# Shaping a nanobody against a bacterial DUF2203 protein

The target is a bacterial protein of the DUF2203 family, and the sequence used here may be a single domain of it.

Target sequence: MGKKYFTVDEVNELIPQLDHHFRKMLLHKKEMSKTTVRLRKLGVEPQLLEAAPPSGAPNVQELHRQLQNHYFSFKQNLLAIERTGGEIKDLELGRVDFPSLEDGREGRLTWQLGVTEAAYRHPLSEEGQSLPFEKAKIRRVG

Starting nanobody sequence: DVQLQESGGGLVQAGGSLRLSCAASGSILAFPILGWWRQAPGKEREFVARITLLDEIVLADSVKGRFTISIDSAENTLALQMNRLKPEDTAVYYCFAVSEDLYWGQGTQVTVSS

A model of the two together, with the target as the first chain:
């Protein structure tokens, strides 16, 4: 017993939660970036990993707490996606892949942020060789 | 629980290039800080480069302009591109990842012949 393989229907059922978690992940990453800008404007180098703020003005301490809270939220949403069995393959464009079988052969189902249905990707030929673009078909599923 | 594994080390002539990769057993995207340290025989460990989750990069002065650090999320790897290598770059290179704890790889040997 090993790796779980997904059907199109199984991935499509996950899409609402994938979309929710991915959008929250990106939101918190964006908020982290904003918070680091604010710290640098105050002449402070951001500290992503400090559990407790170092000595400093109360507004600097609060910004560090906000930074850590956003990182924690980012991480929790990332882990929620991974617990579905999805593998995040592109954080910027928002791509999550799922292992799949098509006619007994291993492949990938890809969900892209903003798309309502997963699509097949054919990562390998039957002999394990890369196919030319025109021969490797990524089927859009409904 | 995180395991890190470096690859890409080897023997190269001065002026040459190598690309190191660091693979992680869990998602590399979960780490706010990723980077490289090195240690030459009989010397203290030396910081080389780090990159953050926010794509903010710091390089040691000794490698600026020669080394580039990057994250490849599709391959789930951290990379270090090393150009214009010098004999003083000879060391064991270690990948590291920081979250609640500090994790190290096993190291990969880079040897630059004069």
């Amino acid at each position: 017993m090993g790796k779980k393989y997904f059907t199109v229907d199984e991935v499509n059922e996950l899409i609402p939660q994938l979309d929710h978690h991915f959008r929250k992940m990106l939101l918190h990453k964006k908020e982290m970036s904003k918070t680091t800008v604010r710290l640098r404007k105050l002449g402070v180098e951001p500290q992503l990993l400090e559990a407790a703020p170092p000595s400093g003005a109360p507004n600097v301490q609060e910004l560090h707490r906000q930074l850590q809270n956003h990182y924690f939220s980012f991480k929790q949403n990332l882990l929620a996606i991974e617990r579905t069995g999805g593998e995040i393959k592109d954080l910027e464009l928002g791509r999550v892949d799922f292992p799949s079988l098509e006619d007994g052969r291993e492949g990938r189902l890809t969900w892209q942020l903003g798309v309502t249905e997963a699509a097949y990707r054919h990562p390998l030929s039957e002999e394990g060789q890369s196919l030319p673009f025109e021969k490797a078909k990524i089927r859009r599923v409904g | 629980d995180v395991q890190l594994q470096e690859s890409g080390g080897g023997l190269v002539q001065a002026g040459g290039s190598l690309r190191l990769s660091c693979a992680a057993s869990g998602s590399i995207l979960a780490f706010p800080i990723l980077g490289w340290w090195r240690q030459a025989p009989g010397k203290e460990r030396e910081f080389v480069a780090r990159i953050t989750l926010l794509d903010e990069i710091v390089l040691a002065d000794s490698v600026k302009g020669r080394f580039t650090i990057s994250i490849d999320s599709a391959e789930n790897t951290l990379a270090l591109q090393m150009n214009r290598l010098k004999p003083e770059d000879t060391a064991v290179y270690y990948c590291f990842a920081v979250s609640e704890d500090l994790y190290w790889g096993q190291g990969t040997q880079v040897t630059v012949s004069s």

The site spans target helices (including M32, R40, Y71, F74, K75 and E82), a strand (I88 and K89) and loops (L48, L49, L91 and E92), mixing hydrophobic and charged side chains. The nanobody meets it mainly through its binding loops, CDR1, CDR2 and CDR3. Numbering is sequential along each chain and follows no antibody scheme.

All structures and binding outcomes here are computed rather than measured. Each variant is built from and compared with the working design, the best so far, and its mutations are discarded unless stated otherwise.

## CDR1 and the surface around target L48 and L49

The first variant combines S27G and I33P in CDR1. Binder S27 hydrogen-bonds to target E82, and binder I33 rests against target L49. Predicted binding is much weaker, and no reliable bound arrangement emerges. Glycine loosens a backbone, whereas proline restricts it and removes an amide hydrogen, so either could disturb the shape of the loop.

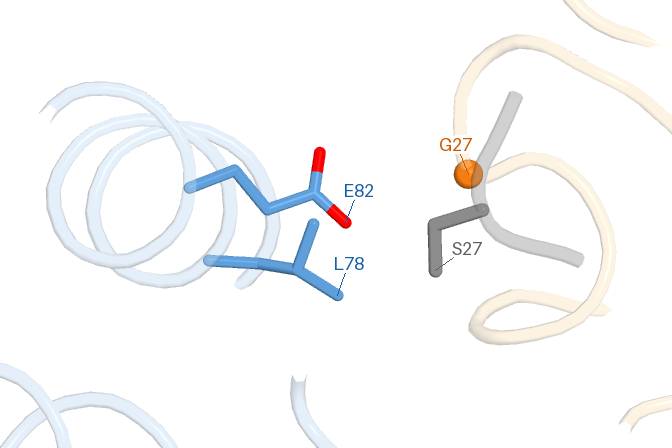
S27G is overlaid on the earlier pose near target L78 and E82, with the old side chain in gray, the new in orange and target residues in blue. Here and below, any dashes link polar atoms that lie close in one sampled model; the text counts only contacts that most of the models share.

Next come P32I in CDR1 and T52N in CDR2. The proline lies against target L48, L49 and Y71, and the threonine also touches L48. This pair makes predicted binding far weaker and leaves the nanobody's position uncertain. Asparagine lacks threonine's methyl group and may be a poor neighbor for leucine, but this variant alone cannot separate the mutations.

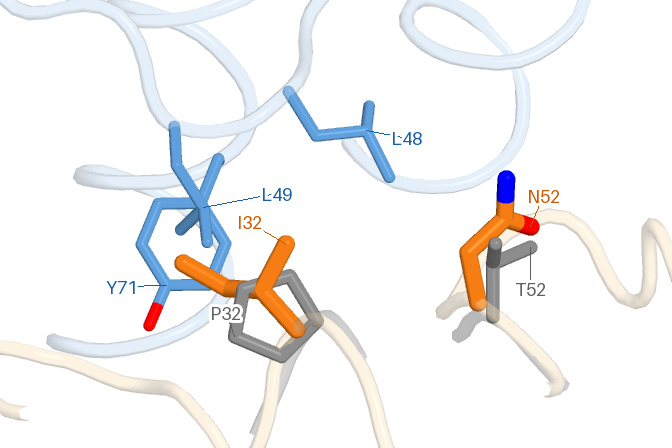
P32I and T52N are placed on the earlier pose beside target L48, L49 and Y71.

P32I is then paired with L102V, at a CDR3 position that makes no lasting target contact. Predicted binding is much stronger, and this variant becomes the working design. The pose shifts: I32 keeps the proline's partners and reaches target M32, binder I33 gains target L48, and binder E100 gains target F72. Isoleucine plausibly fills this hydrophobic patch better, although V102, still without a steady contact, could help indirectly. The contrast also casts suspicion on T52N in the previous variant.

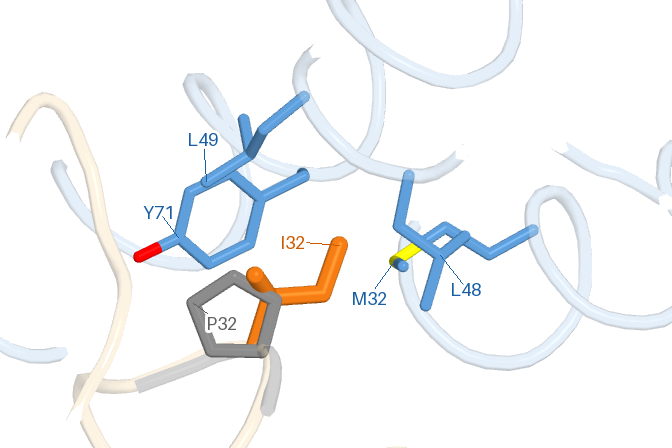
P32I is shown among target M32, L48, L49 and Y71.

S27P and S99P put prolines into CDR1 and CDR3. In the working design, S27 only grazes target L78 and E82, as S99 does target L49, Y71 and K75. The result is much weaker predicted binding. P27 settles against L78 and E82, and P99 brushes Y71 and K75, but binder I32, I33 and L54 lose target M32, L48 and K29, respectively. Stiffening the loops may compromise the fit elsewhere.

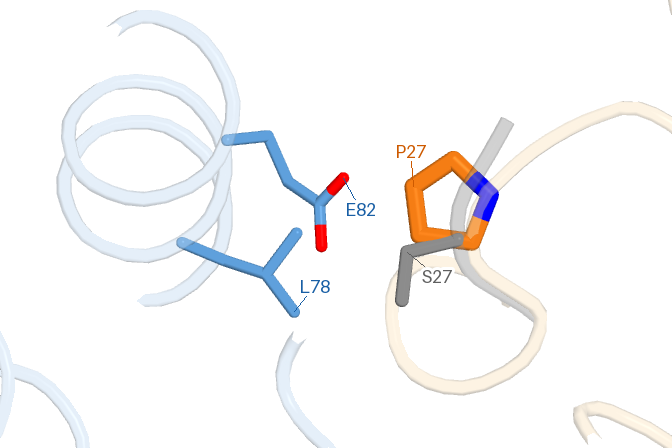
S27P appears with target L78 and E82.

## CDR2 and its neighbors along the target helices

L53V and E56F both alter CDR2, where L53 nestles against target M32, Y71 and F74, and E56 forms a salt bridge with target R40. Predicted binding becomes far weaker, with no dependable model of the complex. Valine has less reach than leucine, and phenylalanine cannot balance arginine's charge, so both changes may contribute.

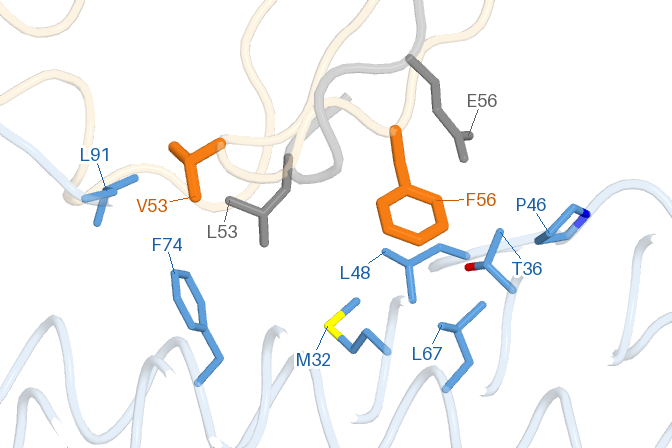
L53V and E56F are drawn with target residues including M32, T36, L48 and F74.

The next variant carries I32R and D55S. Binder I32 contacts target M32, L48, L49 and Y71, while D55 in CDR2 sits near target E92, another negative charge. Predicted binding is much weaker, and the pose is unresolved. The likely cost of placing arginine in a hydrophobic patch may outweigh any relief of charge repulsion.

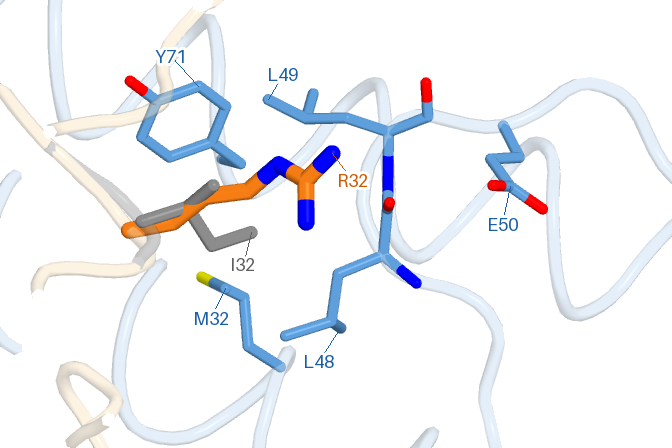
I32R is superimposed on the earlier pose with target M32, L48, L49, E50 and Y71.

D55P replaces the same aspartate, this time alongside S99T, at the serine that lightly touches target L49, Y71 and K75. Again predicted binding is far weaker. With no trustworthy pose, contacts cannot explain the loss, though proline may distort CDR2 or the branched threonine may crowd CDR3.

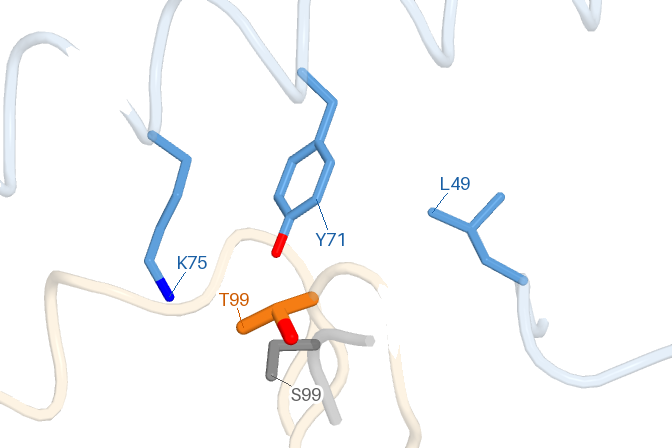
S99T is shown near target L49, Y71 and K75.

L29S in CDR1 changes a residue that leans on target I88, and T52D changes the threonine beside target L48. Together they give much weaker predicted binding and no clear placement on the target. A small hydroxyl side chain and a carboxylate are probably poor partners for these hydrocarbon surfaces.

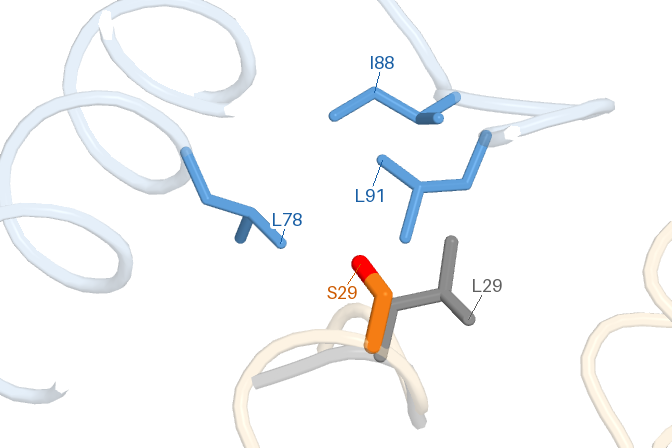
L29S is laid over the earlier pose near target L78, I88 and L91.

I32P restores the original proline while L53V shortens the CDR2 leucine. The outgoing residues share target M32 and Y71, with I32 also touching L48 and L49, and L53 touching F74. Predicted binding is far weaker, and no convincing complex forms. Trimming both side chains may leave their shared patch underfilled.

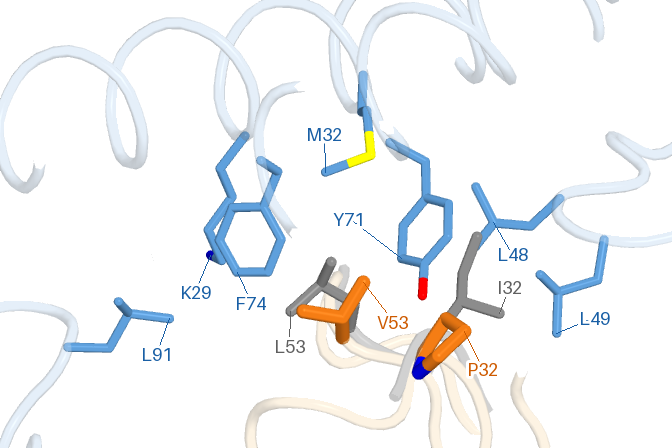
I32P and L53V appear with target residues including M32, L48, L49, Y71 and F74.

A30G in CDR1 accompanies L54I in CDR2. The alanine touches target K75 and hydrogen-bonds through its backbone to target Y71, while the leucine contacts target K29 and M32. Here predicted binding is weaker. G30 keeps the hydrogen bond but loses K75, and I54 keeps M32 while exchanging K29 for target T36. Binder L29 gains target L91, but binder I33 and E100 lose target L48 and F72, respectively. The missing methyl group or the altered branching may loosen the overall fit.

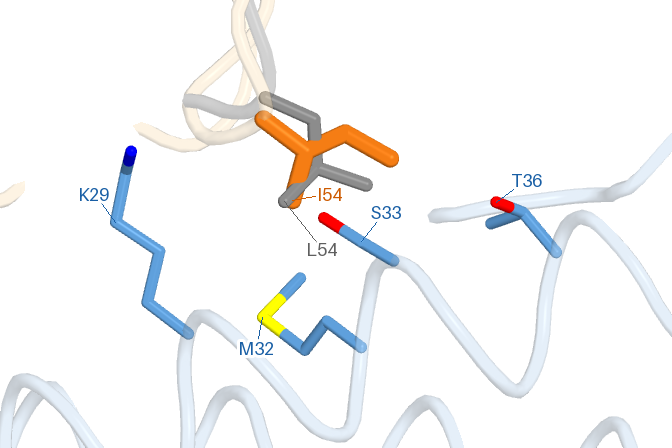
L54I is drawn beside target K29, M32, S33 and T36.

## CDR3, the salt bridges and the target's leucine pair

E56D shortens the side chain paired with target R40, and V98P replaces a CDR3 valine resting on target L49. The variant has much weaker predicted binding, and its orientation is uncertain. Aspartate keeps the charge but may lack the reach for the salt bridge, while proline may bend CDR3 out of place.

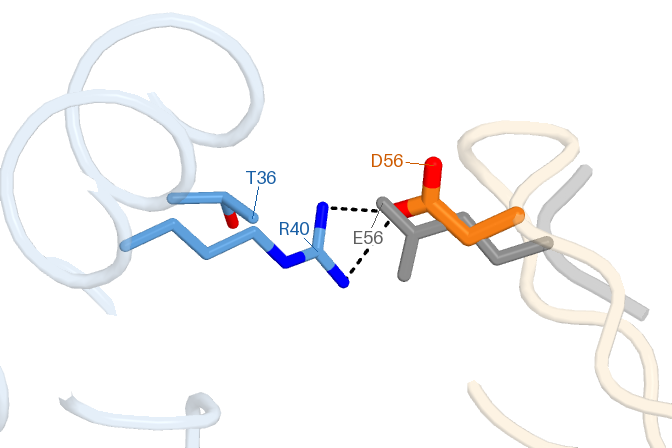
E56D is shown with target T36 and R40.

V98R changes that same valine, together with I32P at the patch formed by target M32, L48, L49 and Y71. Predicted binding comes out weaker. R98 still touches L49 and adds a salt bridge to target E50, but P32 does not reach M32, and binder I33 and E100 lose target L48 and F72. These are the contacts that arrived with P32I and L102V, which suggests that isoleucine supports them and that the new salt bridge does not make up for its removal.

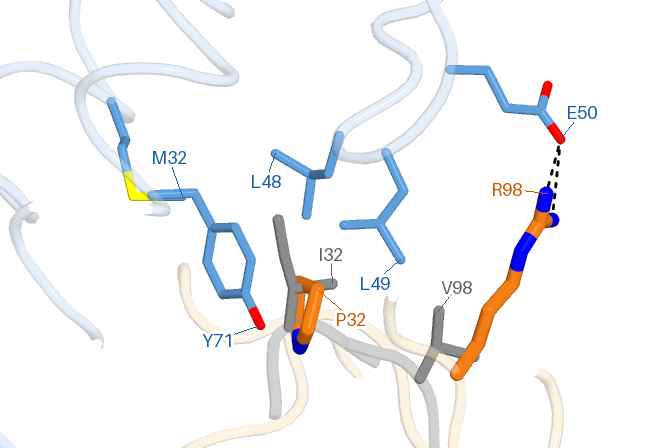
I32P and V98R are pictured with target M32, L48, L49, E50 and Y71.

S99N and E100F alter adjacent CDR3 residues. S99 has only glancing contacts, whereas E100 lies against target F72 and forms a salt bridge with target K75. Predicted binding is much weaker, without a well-defined pose. Loss of the charge pair is a plausible cause, though the extra bulk at either position may also matter.

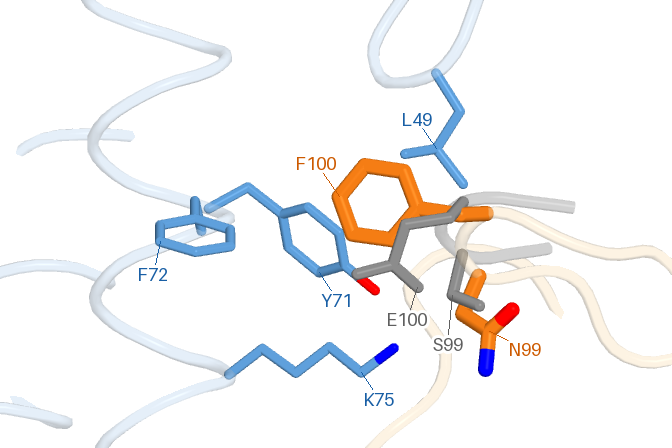
S99N and E100F appear near target L49, Y71, F72 and K75.

I32L moves a branch in the side chain touching target M32, L48, L49 and Y71, and T52N again replaces the threonine on L48. Much weaker predicted binding follows. L32 retains only L48 and Y71, N52 has no stable partner, and binder I33 and E100 lose target L48 and F72. Shape may matter as well as hydrophobicity at position 32, but T52N could account for much of the loss.

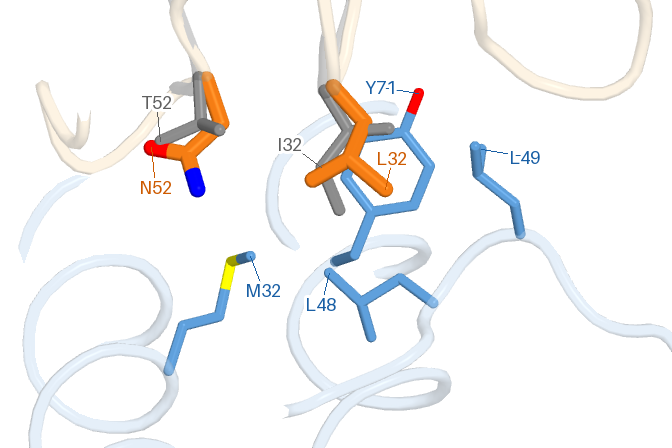
I32L and T52N are shown among target M32, L48, L49 and Y71.

T52N is next combined with E100M, altering both the contact with target L48 and the residue that engages target F72 and K75. Predicted binding is far weaker, and the nanobody adopts a different pose. N52 now touches target L79 and hydrogen-bonds to E82, while M100 meets target K29, M32 and F74. These contacts belong to another arrangement, suggesting that one or both original residues help set the orientation.

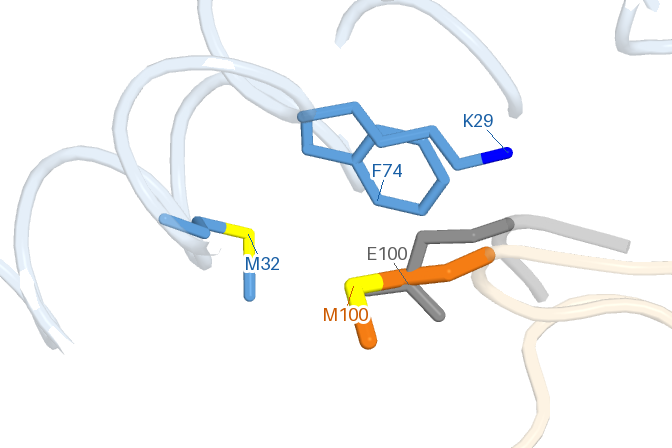
E100M is drawn with target K29, M32 and F74, with the old binder overlaid on the new pose.

## CDR1 near the target strand, and CDR2

L29F enlarges the CDR1 residue resting on target I88, and V58E adds a charge at a CDR2 position with no persistent target contact. Predicted binding is stronger, and both mutations pass into the working design. F29 spans target I88 and L91, although binder L54 loses target K29. The broad ring probably covers this hydrophobic surface more fully than leucine. E58 finds no steady partner, but an indirect contribution cannot be excluded.

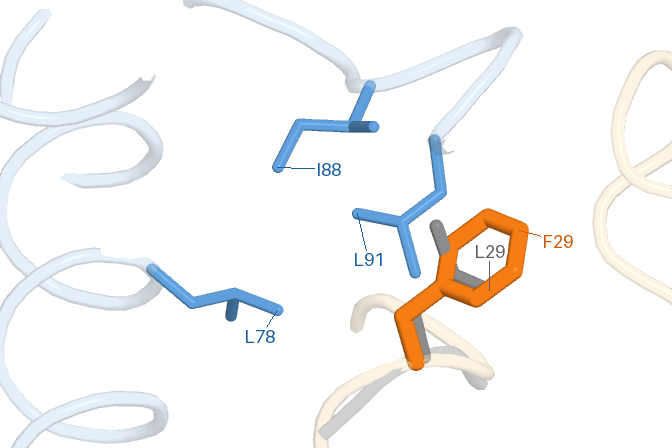
L29F is shown beside target L78, I88 and L91.

G26D changes a CDR1 glycine that skims target E82, while T52M lengthens the side chain on target L48. Relative to the new working design, predicted binding is much weaker, and the nanobody cannot be placed reliably. Aspartate may repel E82, and methionine, although hydrophobic, may be too long for the space threonine occupies.

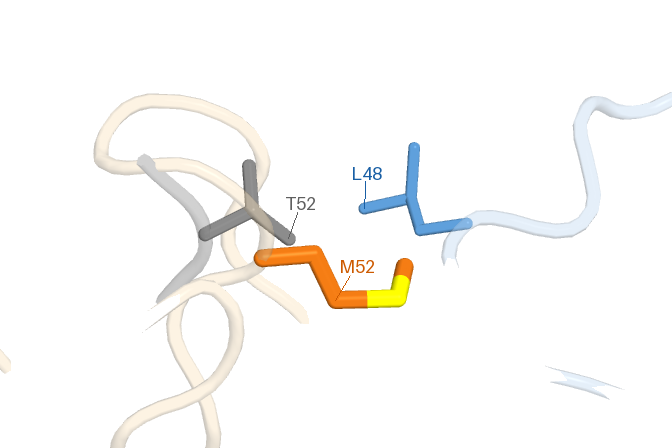
T52M is overlaid on the earlier pose next to target L48.

F29Y adds a hydroxyl to the ring on target I88 and L91, and L53W enlarges the leucine that now contacts target K29, M32, Y71 and F74. Predicted binding is far weaker, with no credible pose to inspect. Burying the hydroxyl may be costly, and tryptophan may overfill a space suited to leucine.

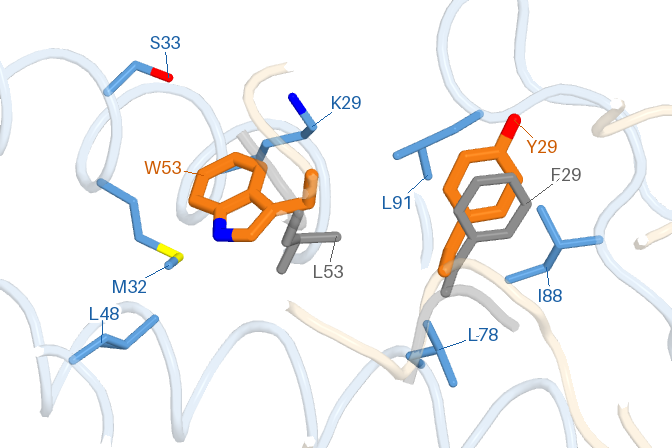
F29Y and L53W appear with target residues including K29, M32, I88 and L91.

## The interface as a whole

The best design overall carries L29F, P32I, V58E and L102V. Its predicted binding is much stronger than that of the starting nanobody, and its interface is modelled with confidence.

Final nanobody sequence: DVQLQESGGGLVQAGGSLRLSCAASGSIFAFIILGWWRQAPGKEREFVARITLLDEIELADSVKGRFTISIDSAENTLALQMNRLKPEDTAVYYCFAVSEDVYWGQGTQVTVSS

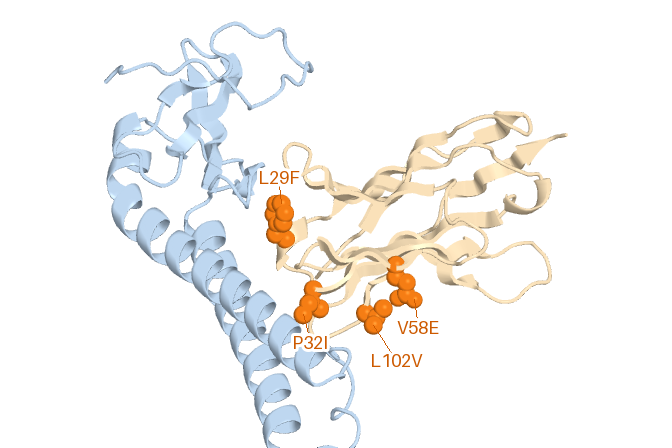
The final complex shows the target in pale blue and the binder in pale orange, with side chains that differ from the start as orange spheres.

Because the mutations come in pairs, preferences at individual positions remain inferences. The predictions favor a closely fitted hydrophobic center, with binder I32 against target M32, L48 and Y71, and binder L53 against target K29, M32, Y71 and F74. Nearby, they favor phenylalanine at binder position 29, over target I88 and L91. Binder I33 and T52 cover target L48, binder V98 meets target L49, and binder L54 touches target M32. A compact threonine appears to suit position 52, since every variant with asparagine, aspartate or methionine there has much weaker predicted binding.

Around this center, the predictions favor keeping binder glutamates E56 and E100 opposite target R40 and K75. Hydrogen bonds involving the backbone link binder S27 to target E82, binder A30 to target Y71, and the unvaried framework residues S73 and A74 to target K89. The predictions argue against new prolines or glycines in the binding loops, added polarity or charge at positions 29, 32 and 52, and either a smaller or a much larger side chain at position 53.